Side-chain changes in a nanobody designed against a cupin domain protein

The target is a cupin type-2 domain-containing protein from Actinomycetes: MSPIDLFDRAVHLLPDGTVESGERRMATDGGGWQLAVFHVDSDADVHAEHWEMHPASDEAVCCLRGSLRLYLRPDIAGAPETTVHLTAGTAFLVPRRRWHRFELDEPSDIMSIGLRGGTRQEPV

The starting binder is a nanobody (VHH) of 112 residues: EVQLVESGGGLVQAGGSLRLSCVASGITVSDRLMAWYRQPPGNERDWVATIAPDYTLYADSVKGRFTVSRDNAKNTLYLQMNSLEPEDTATYYCWDLDYKIWGQGTLVTVSS

In silico complex, binder last:
Amino acid sequence: MSPIDLFDRAVHLLPDGTVESGERRMATDGGGWQLAVFHVDSDADVHAEHWEMHPASDEAVCCLRGSLRLYLRPDIAGAPETTVHLTAGTAFLVPRRRWHRFELDEPSDIMSIGLRGGTRQEPV
Amino acid sequence: EVQLVESGGGLVQAGGSLRLSCVASGITVSDRLMAWYRQPPGNERDWVATIAPDYTLYADSVKGRFTVSRDNAKNTLYLQMNSLEPEDTATYYCWDLDYKIWGQGTLVTVSS
Repeated sequence: MSPIDLFDRAVHLLPDGTVESGERRMATDGGGWQLAVFHVDSDADVHAEHWEMHPASDEAVCCLRGSLRLYLRPDIAGAPETTVHLTAGTAFLVPRRRWHRFELDEPSDIMSIGLRGGTRQEPV
Repeated sequence: EVQLVESGGGLVQAGGSLRLSCVASGITVSDRLMAWYRQPPGNERDWVATIAPDYTLYADSVKGRFTVSRDNAKNTLYLQMNSLEPEDTATYYCWDLDYKIWGQGTLVTVSS
């Protein structure tokens, strides 16, 4: 009956309206959305040298504290990358199947909300 | 509490081999995307290898020499390092995507 430590546990939002705490994981068997919060200090913490893609849902990427840059890999060969700057109190909605990556301006707290199943990575 | 603990580092001659282990607690290693990084003395952490449920990825500098694997029964990640070079000298860390956490590292020193 204690508050959940968001830096230790995820919140799972299930389709039937149930909300529960759980471990963070890439697959959620009940089709539930995962809300997870991370404290990150460096580009390595966010695996910045890799593109990441979530096929199962759009993702909300929220900056709660600090400052970071989100890069969207272009869908069309030769098109420029899109850069989104996130500061405290802002969020960006990453469309499903869009490859993205992060770099930090400073230590930050990030919240992500999405379906993690089928997540893939590619080196930059 | 989720913890990752690396071991298996040590001093090895160039051309030699080592196997590093990363034992996880508080999570299972199965079906996760996890990675090995290394931090050479005085440098930033560099990515080494990634293991995902159905694929692996390697940095160009280690491709063909290093192999990442996992043993779900032992809840352990491994990094097999062959044909070691002095440039492989670093503290090696395992990392988990879902938690974005590190172990404390294990030192590998490759002498010429």

Residues are numbered sequentially along each chain, without an antibody numbering scheme. All structures and binding effects described here are computed predictions, and none is an experimental observation.

The site includes a target loop at E23 to M26, a stretch from F38 to H50 containing the helical residues A44 and D45, and the strand residues R120, Q121 and P123. In the starting model, the binder meets the loop with R32 of CDR1, P53 of CDR2, and D98 and Y99 of CDR3. Its framework residues Y37, W47 and W102 join W95 and K100 along the second stretch, while D54, Y55, L57 and L33 face the strand. Each mutant is made from, and compared with, the best design so far, called the incumbent.

The first mutant, T50→S, alters a CDR2 threonine that only grazes target H47, H50 and Q121. With this change, binding is expected to increase, and the mutant becomes the incumbent. The serine stays marginally in touch with the histidines and forms no new contact. Losing a methyl group may ease crowding, but the contacts themselves do not explain the gain.

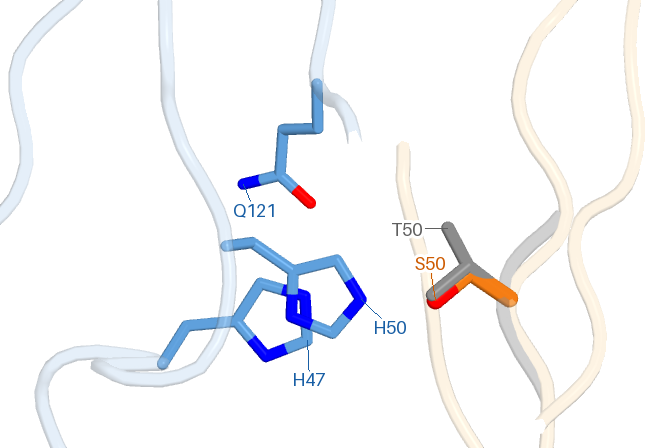
T50→S beside target H47, H50 and Q121, with the old side chain in gray, the new one in orange and target residues in blue. Only one of the repeated predictions is pictured each time, with dashes for its possible hydrogen bonds; the text counts only contacts that most of the models share.

In R32→P/Y99→K, the outgoing arginine forms a salt bridge with target E23, the tyrosine rests against target R24, and both hydrogen-bond to the R24 backbone. Together the changes sharply lower predicted affinity and are discarded. The binder can no longer be placed reliably on the target. Proline cannot keep the salt bridge and may distort CDR1, and lysine could be repelled by R24, but their shares of the loss cannot be separated.

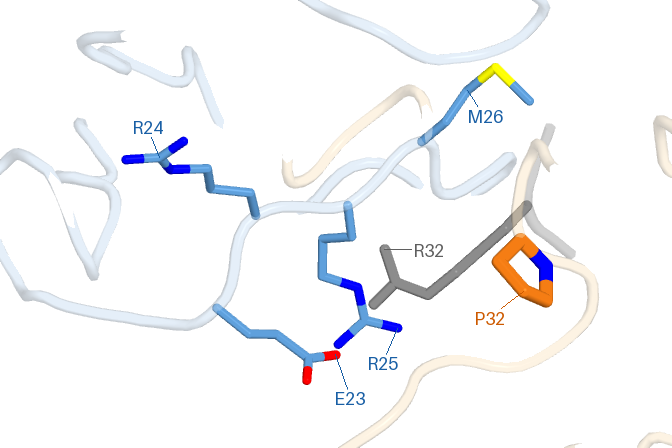
R32→P, with the mutant laid onto the earlier design's pose beside target E23, R24, R25 and M26.

Y55→W enlarges a CDR2 tyrosine that lies against target R120 and hydrogen-bonds to the backbone of Q121. The prediction reads as a loss of affinity, so tyrosine stays. Tryptophan contacts R120 and Q121 and bonds to the T119 backbone instead, while binder R32 and L33 gain packing against target E23 and M26, respectively. The added contact apparently does not make up for the tyrosine's fit and its bond to Q121.

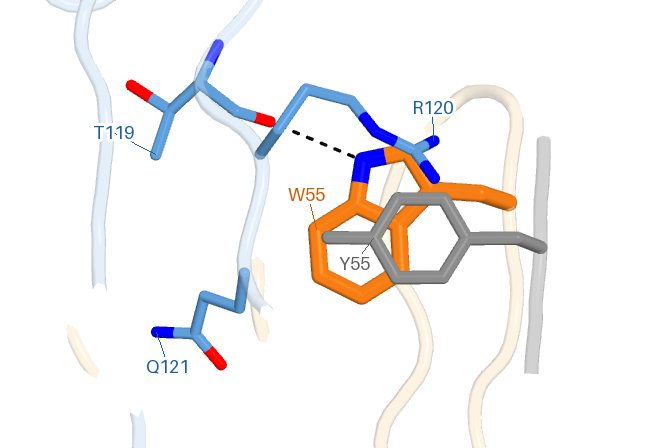
Y55→W beside target T119, R120 and Q121.

D31→T replaces a CDR1 aspartate that has only glancing contact with target M26. Built from the incumbent, this mutant is modelled as the weaker binder and is set aside. Threonine is just as peripheral, so the contacts offer no explanation; an effect on the shape or charge of CDR1 is possible.

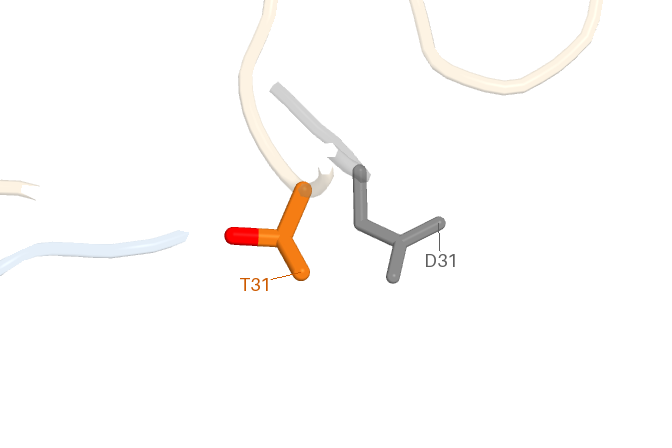
D31→T, with no target residue close enough to be drawn.

L57→S shortens the CDR2 leucine that sits against target P123. Binding is expected to decrease relative to the incumbent, and leucine is retained. Serine makes no lasting contact with the target, probably because it is too short and polar to cover the nonpolar proline ring.

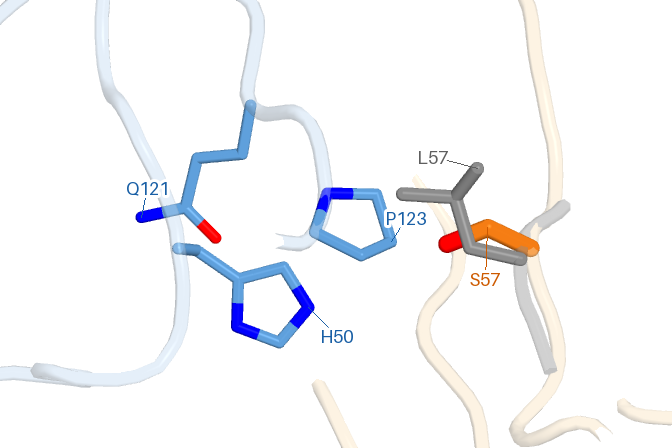
L57→S beside target H50, Q121 and P123.

L33→T puts a smaller, branched residue in place of a CDR1 leucine that leans on target Q121. The change leaves predicted affinity about where it was and is not adopted. Threonine only brushes target M26 and Q121, which suggests that the leucine's packing contributes little.

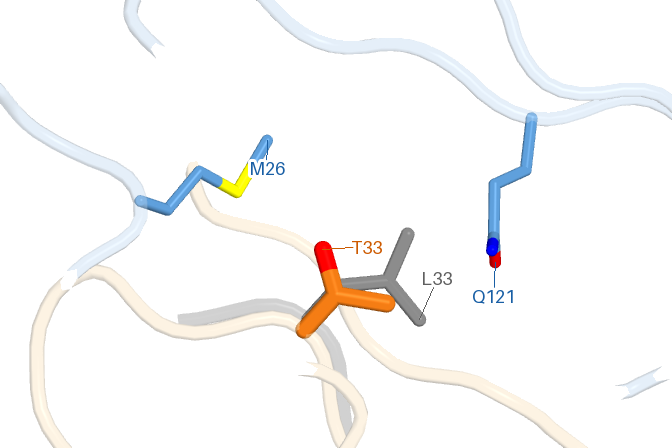
L33→T beside target M26 and Q121.

I27→H alters a CDR1 isoleucine at the fringe of the interface, just within reach of target E23. The model points to a loss of affinity, and the incumbent stands. Histidine engages E23 no more closely, while target M26 loses its contact with binder P53 and gains one with L97. A polar ring may support CDR1 less well than an aliphatic side chain, shifting the interface indirectly.

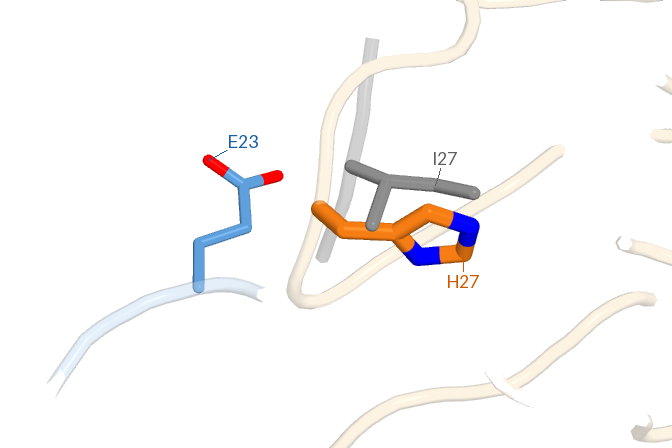
I27→H beside target E23.

D98→L replaces a CDR3 aspartate that lies along target R24 and R25 and hydrogen-bonds to the M26 backbone. This mutant is predicted to be the stronger binder and becomes the incumbent. Leucine packs against R24, R25 and M26, and its backbone hydrogen-bonds to R24. Elsewhere, binder P53 leaves M26, and the bond from W95 to the target D45 backbone, also seen in the starting model, is regained. Although the arginines might seem to call for an acid, their aliphatic stems and the methionine probably offer a surface better suited to leucine.

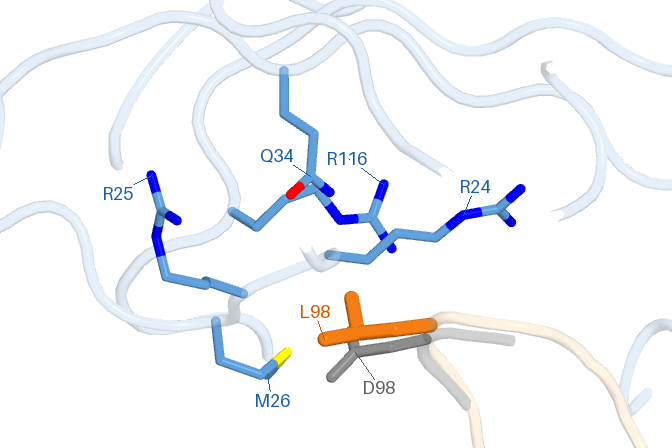
D98→L beside target R24, R25, M26, Q34 and R116.

I27→L/L33→T changes both the isoleucine that skims target E23 and the leucine that rests on Q121. With the pair in place, binding is expected to increase, and both changes are carried forward. Neither new side chain makes more than slight contact, but binder T28 gains a hydrogen bond to E23, P53 returns to M26, and L98 reaches target R116. This suggests a resettling of the loops. L33→T alone was about neutral in an earlier incumbent, but I27→L has no matching single mutant, so the credit stays with the pair.

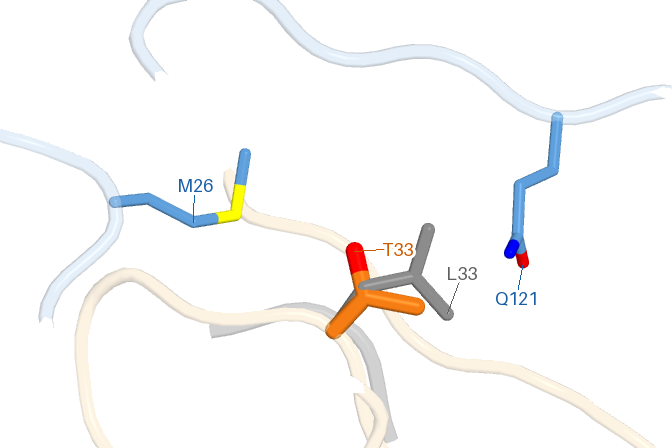
The L33→T change of the double mutant, beside target M26 and Q121.

Y55→W is now made in this incumbent, where the tyrosine still lies on target R120 and bonds to the Q121 backbone. The change lowers computed affinity and is rejected. Tryptophan contacts both residues without that hydrogen bond, binder L57 gains contact with Q121, and P53 loses M26. A loss in two backgrounds supports the inference that the tyrosine's bond matters more than ring size.

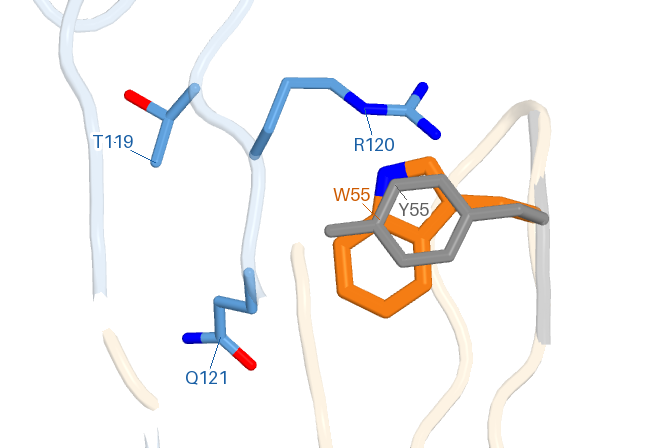
Y55→W with target T119, R120 and Q121.

T33→M lengthens a side chain that scarcely reaches target M26 and Q121. The prediction indicates no real difference in affinity, so threonine remains. Methionine packs against target M26, R120 and Q121, while binder L98 loses R116. The new contacts may be offset by that loss or by the cost of ordering a flexible chain, or packing here may simply count for little.

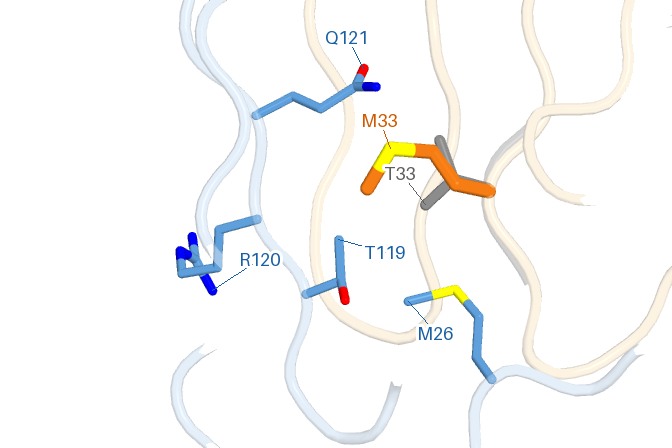
T33→M beside target M26, T119, R120 and Q121.

L97→S replaces a CDR3 leucine in loose contact with target F38, E52, T119 and Q121. The resulting binder is modelled as neither appreciably stronger nor weaker, and the incumbent is kept. Serine retains only a slight contact with Q121. Binder D31 now lies against target R25 and M26 and bonds to the M26 backbone, whereas L98 loses R116. These shifts may roughly cancel.

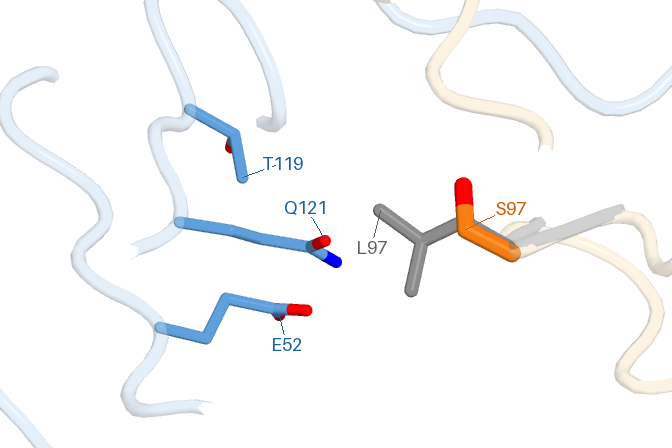
L97→S beside target E52, T119 and Q121.

M34→L/Y55→W alters a CDR1 methionine with no persistent target contact, along with the tyrosine that engages target R120 and the Q121 backbone. Binding is expected to fall far below that of the incumbent, and neither change is kept. Tryptophan again packs on the strand without the hydrogen bond, and L57 gains Q121. Binder T28, P53 and K100 lose their contacts with target E23, M26 and V40, respectively. Because Y55→W alone costs less, M34→L appears to add to the damage, perhaps by disturbing the core beneath CDR1, where this position usually points.

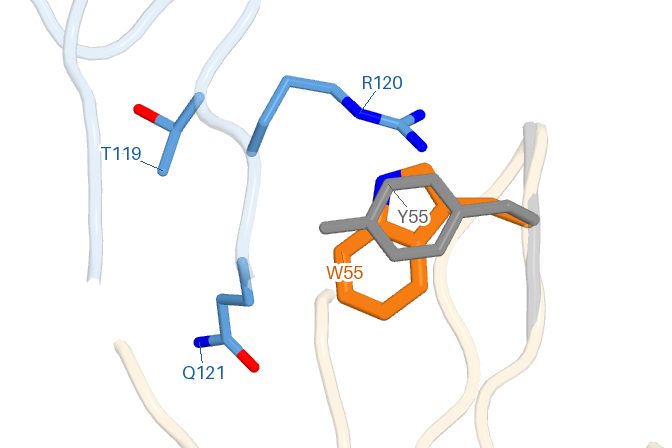
The Y55→W change of the double mutant, beside target T119, R120 and Q121.

L98→Q puts an amide in place of the leucine that covers target R24, R25, M26 and R116 and bonds through its backbone to R24. The change greatly lowers predicted affinity and is dropped. Glutamine keeps the backbone bond and the contacts with R24 and R25, and adds a hydrogen bond to target Q34. It gives up M26 and R116, however, and binder T28 loses its bond to E23. Both aspartate and glutamine thus fare worse than leucine, suggesting that nonpolar coverage is worth more here than a side-chain hydrogen bond.

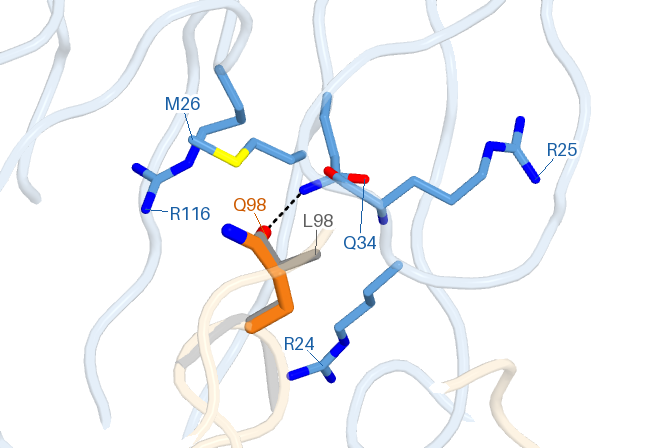
L98→Q beside target R24, R25, M26, Q34 and R116.

S30→E/Y55→W changes a CDR1 serine that makes no regular contact with the target, together with the tyrosine at target R120 and Q121. The model indicates a loss of affinity, and the incumbent is unchanged. Glutamate finds no stable partner, tryptophan packs without bonding to Q121, and binder L57 gains Q121 as P53 loses M26. The pattern matches Y55→W alone, making tryptophan the likely cause.

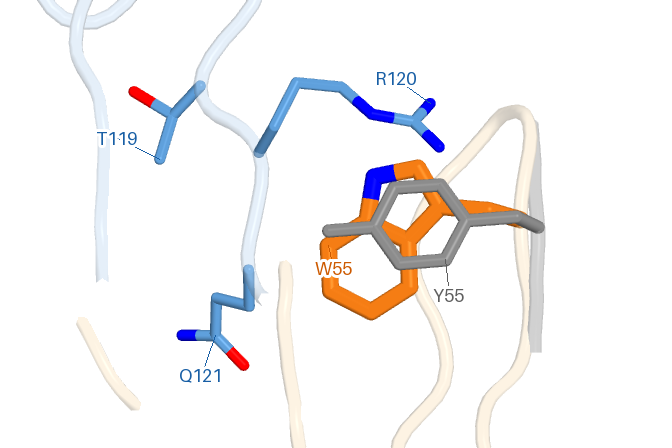
Y55→W in the double mutant, with target T119, R120 and Q121.

S50→R introduces a long, charged side chain where serine lightly touches target H47. This mutant is predicted to be by far the weaker binder and is discarded. Its placement on the target is too uncertain for contacts to be read. With serine also preferred over threonine, the simplest inference is that this position has little room.

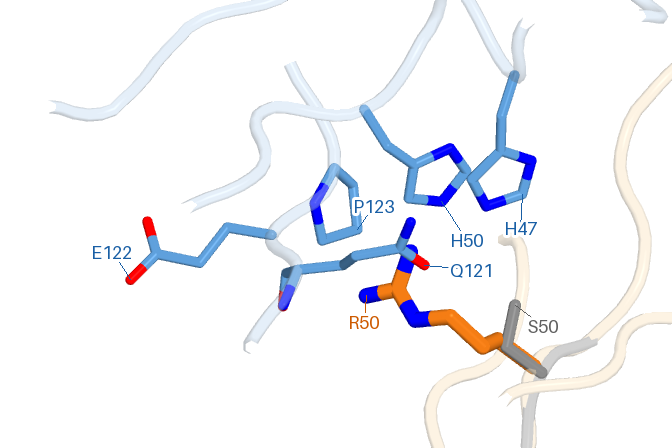
S50→R, with the mutant laid onto the earlier design's pose beside target H47, H50, Q121, E122 and P123.

S30→E alone replaces the CDR1 serine that lacks a steady target partner. Binding is expected to stay about level with the incumbent, which is retained. Glutamate likewise forms no lasting contact, consistent with tryptophan causing the loss in S30→E/Y55→W.

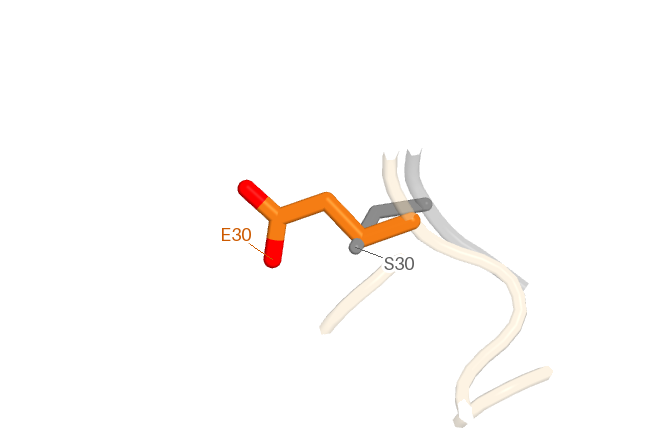
S30→E, with no target residue near enough to be drawn.

The best design overall carries I27→L/L33→T/T50→S/D98→L. It is predicted to bind far better than the starting nanobody, and its interface is modelled with confidence.

Its sequence is: EVQLVESGGGLVQAGGSLRLSCVASGLTVSDRTMAWYRQPPGNERDWVASIAPDYTLYADSVKGRFTVSRDNAKNTLYLQMNSLEPEDTATYYCWDLLYKIWGQGTLVTVSS

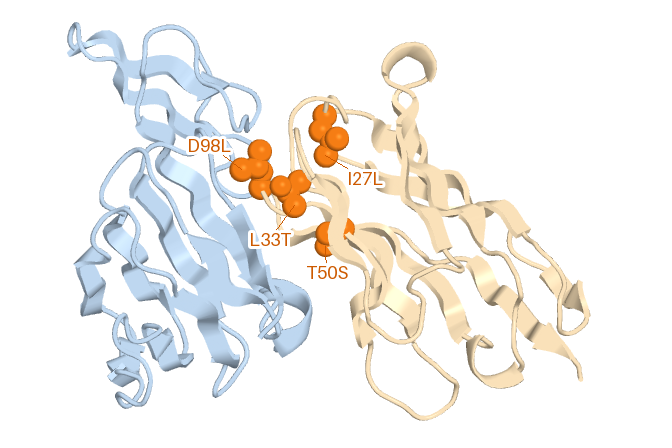
The whole final complex, with the target in pale blue, the binder in pale orange and side chains that differ from the start as orange spheres.

For this target, the predictions favor a nonpolar side chain at binder position 98, where leucine covers target M26 and the neighboring arginines. Along the target strand they favor tyrosine at 55, bonded to the Q121 backbone, and leucine at 57 against P123, with a small serine nearby at 50. In CDR1 they favor L27 paired with T33, and methionine kept at 34. Binder R32 and Y99, changed only together, are best preserved for their bonds to target E23 and R24. The binder's aromatic residues Y37, W47, W95 and W102 around target A44 to H50, and its D54 salt bridge to R120, also carry the modelled interface, although no mutant tests them.

The predictions disfavor arginine at 50, tryptophan at 55, serine at 57, aspartate or glutamine at 98, histidine at 27 and threonine at 31. Positions 30, 33 and 97 tolerate the single changes tried. Added contact alone, as with methionine at 33 or tryptophan at 55, does not raise predicted affinity; the favored designs match each side chain's size and polarity to the surface it faces.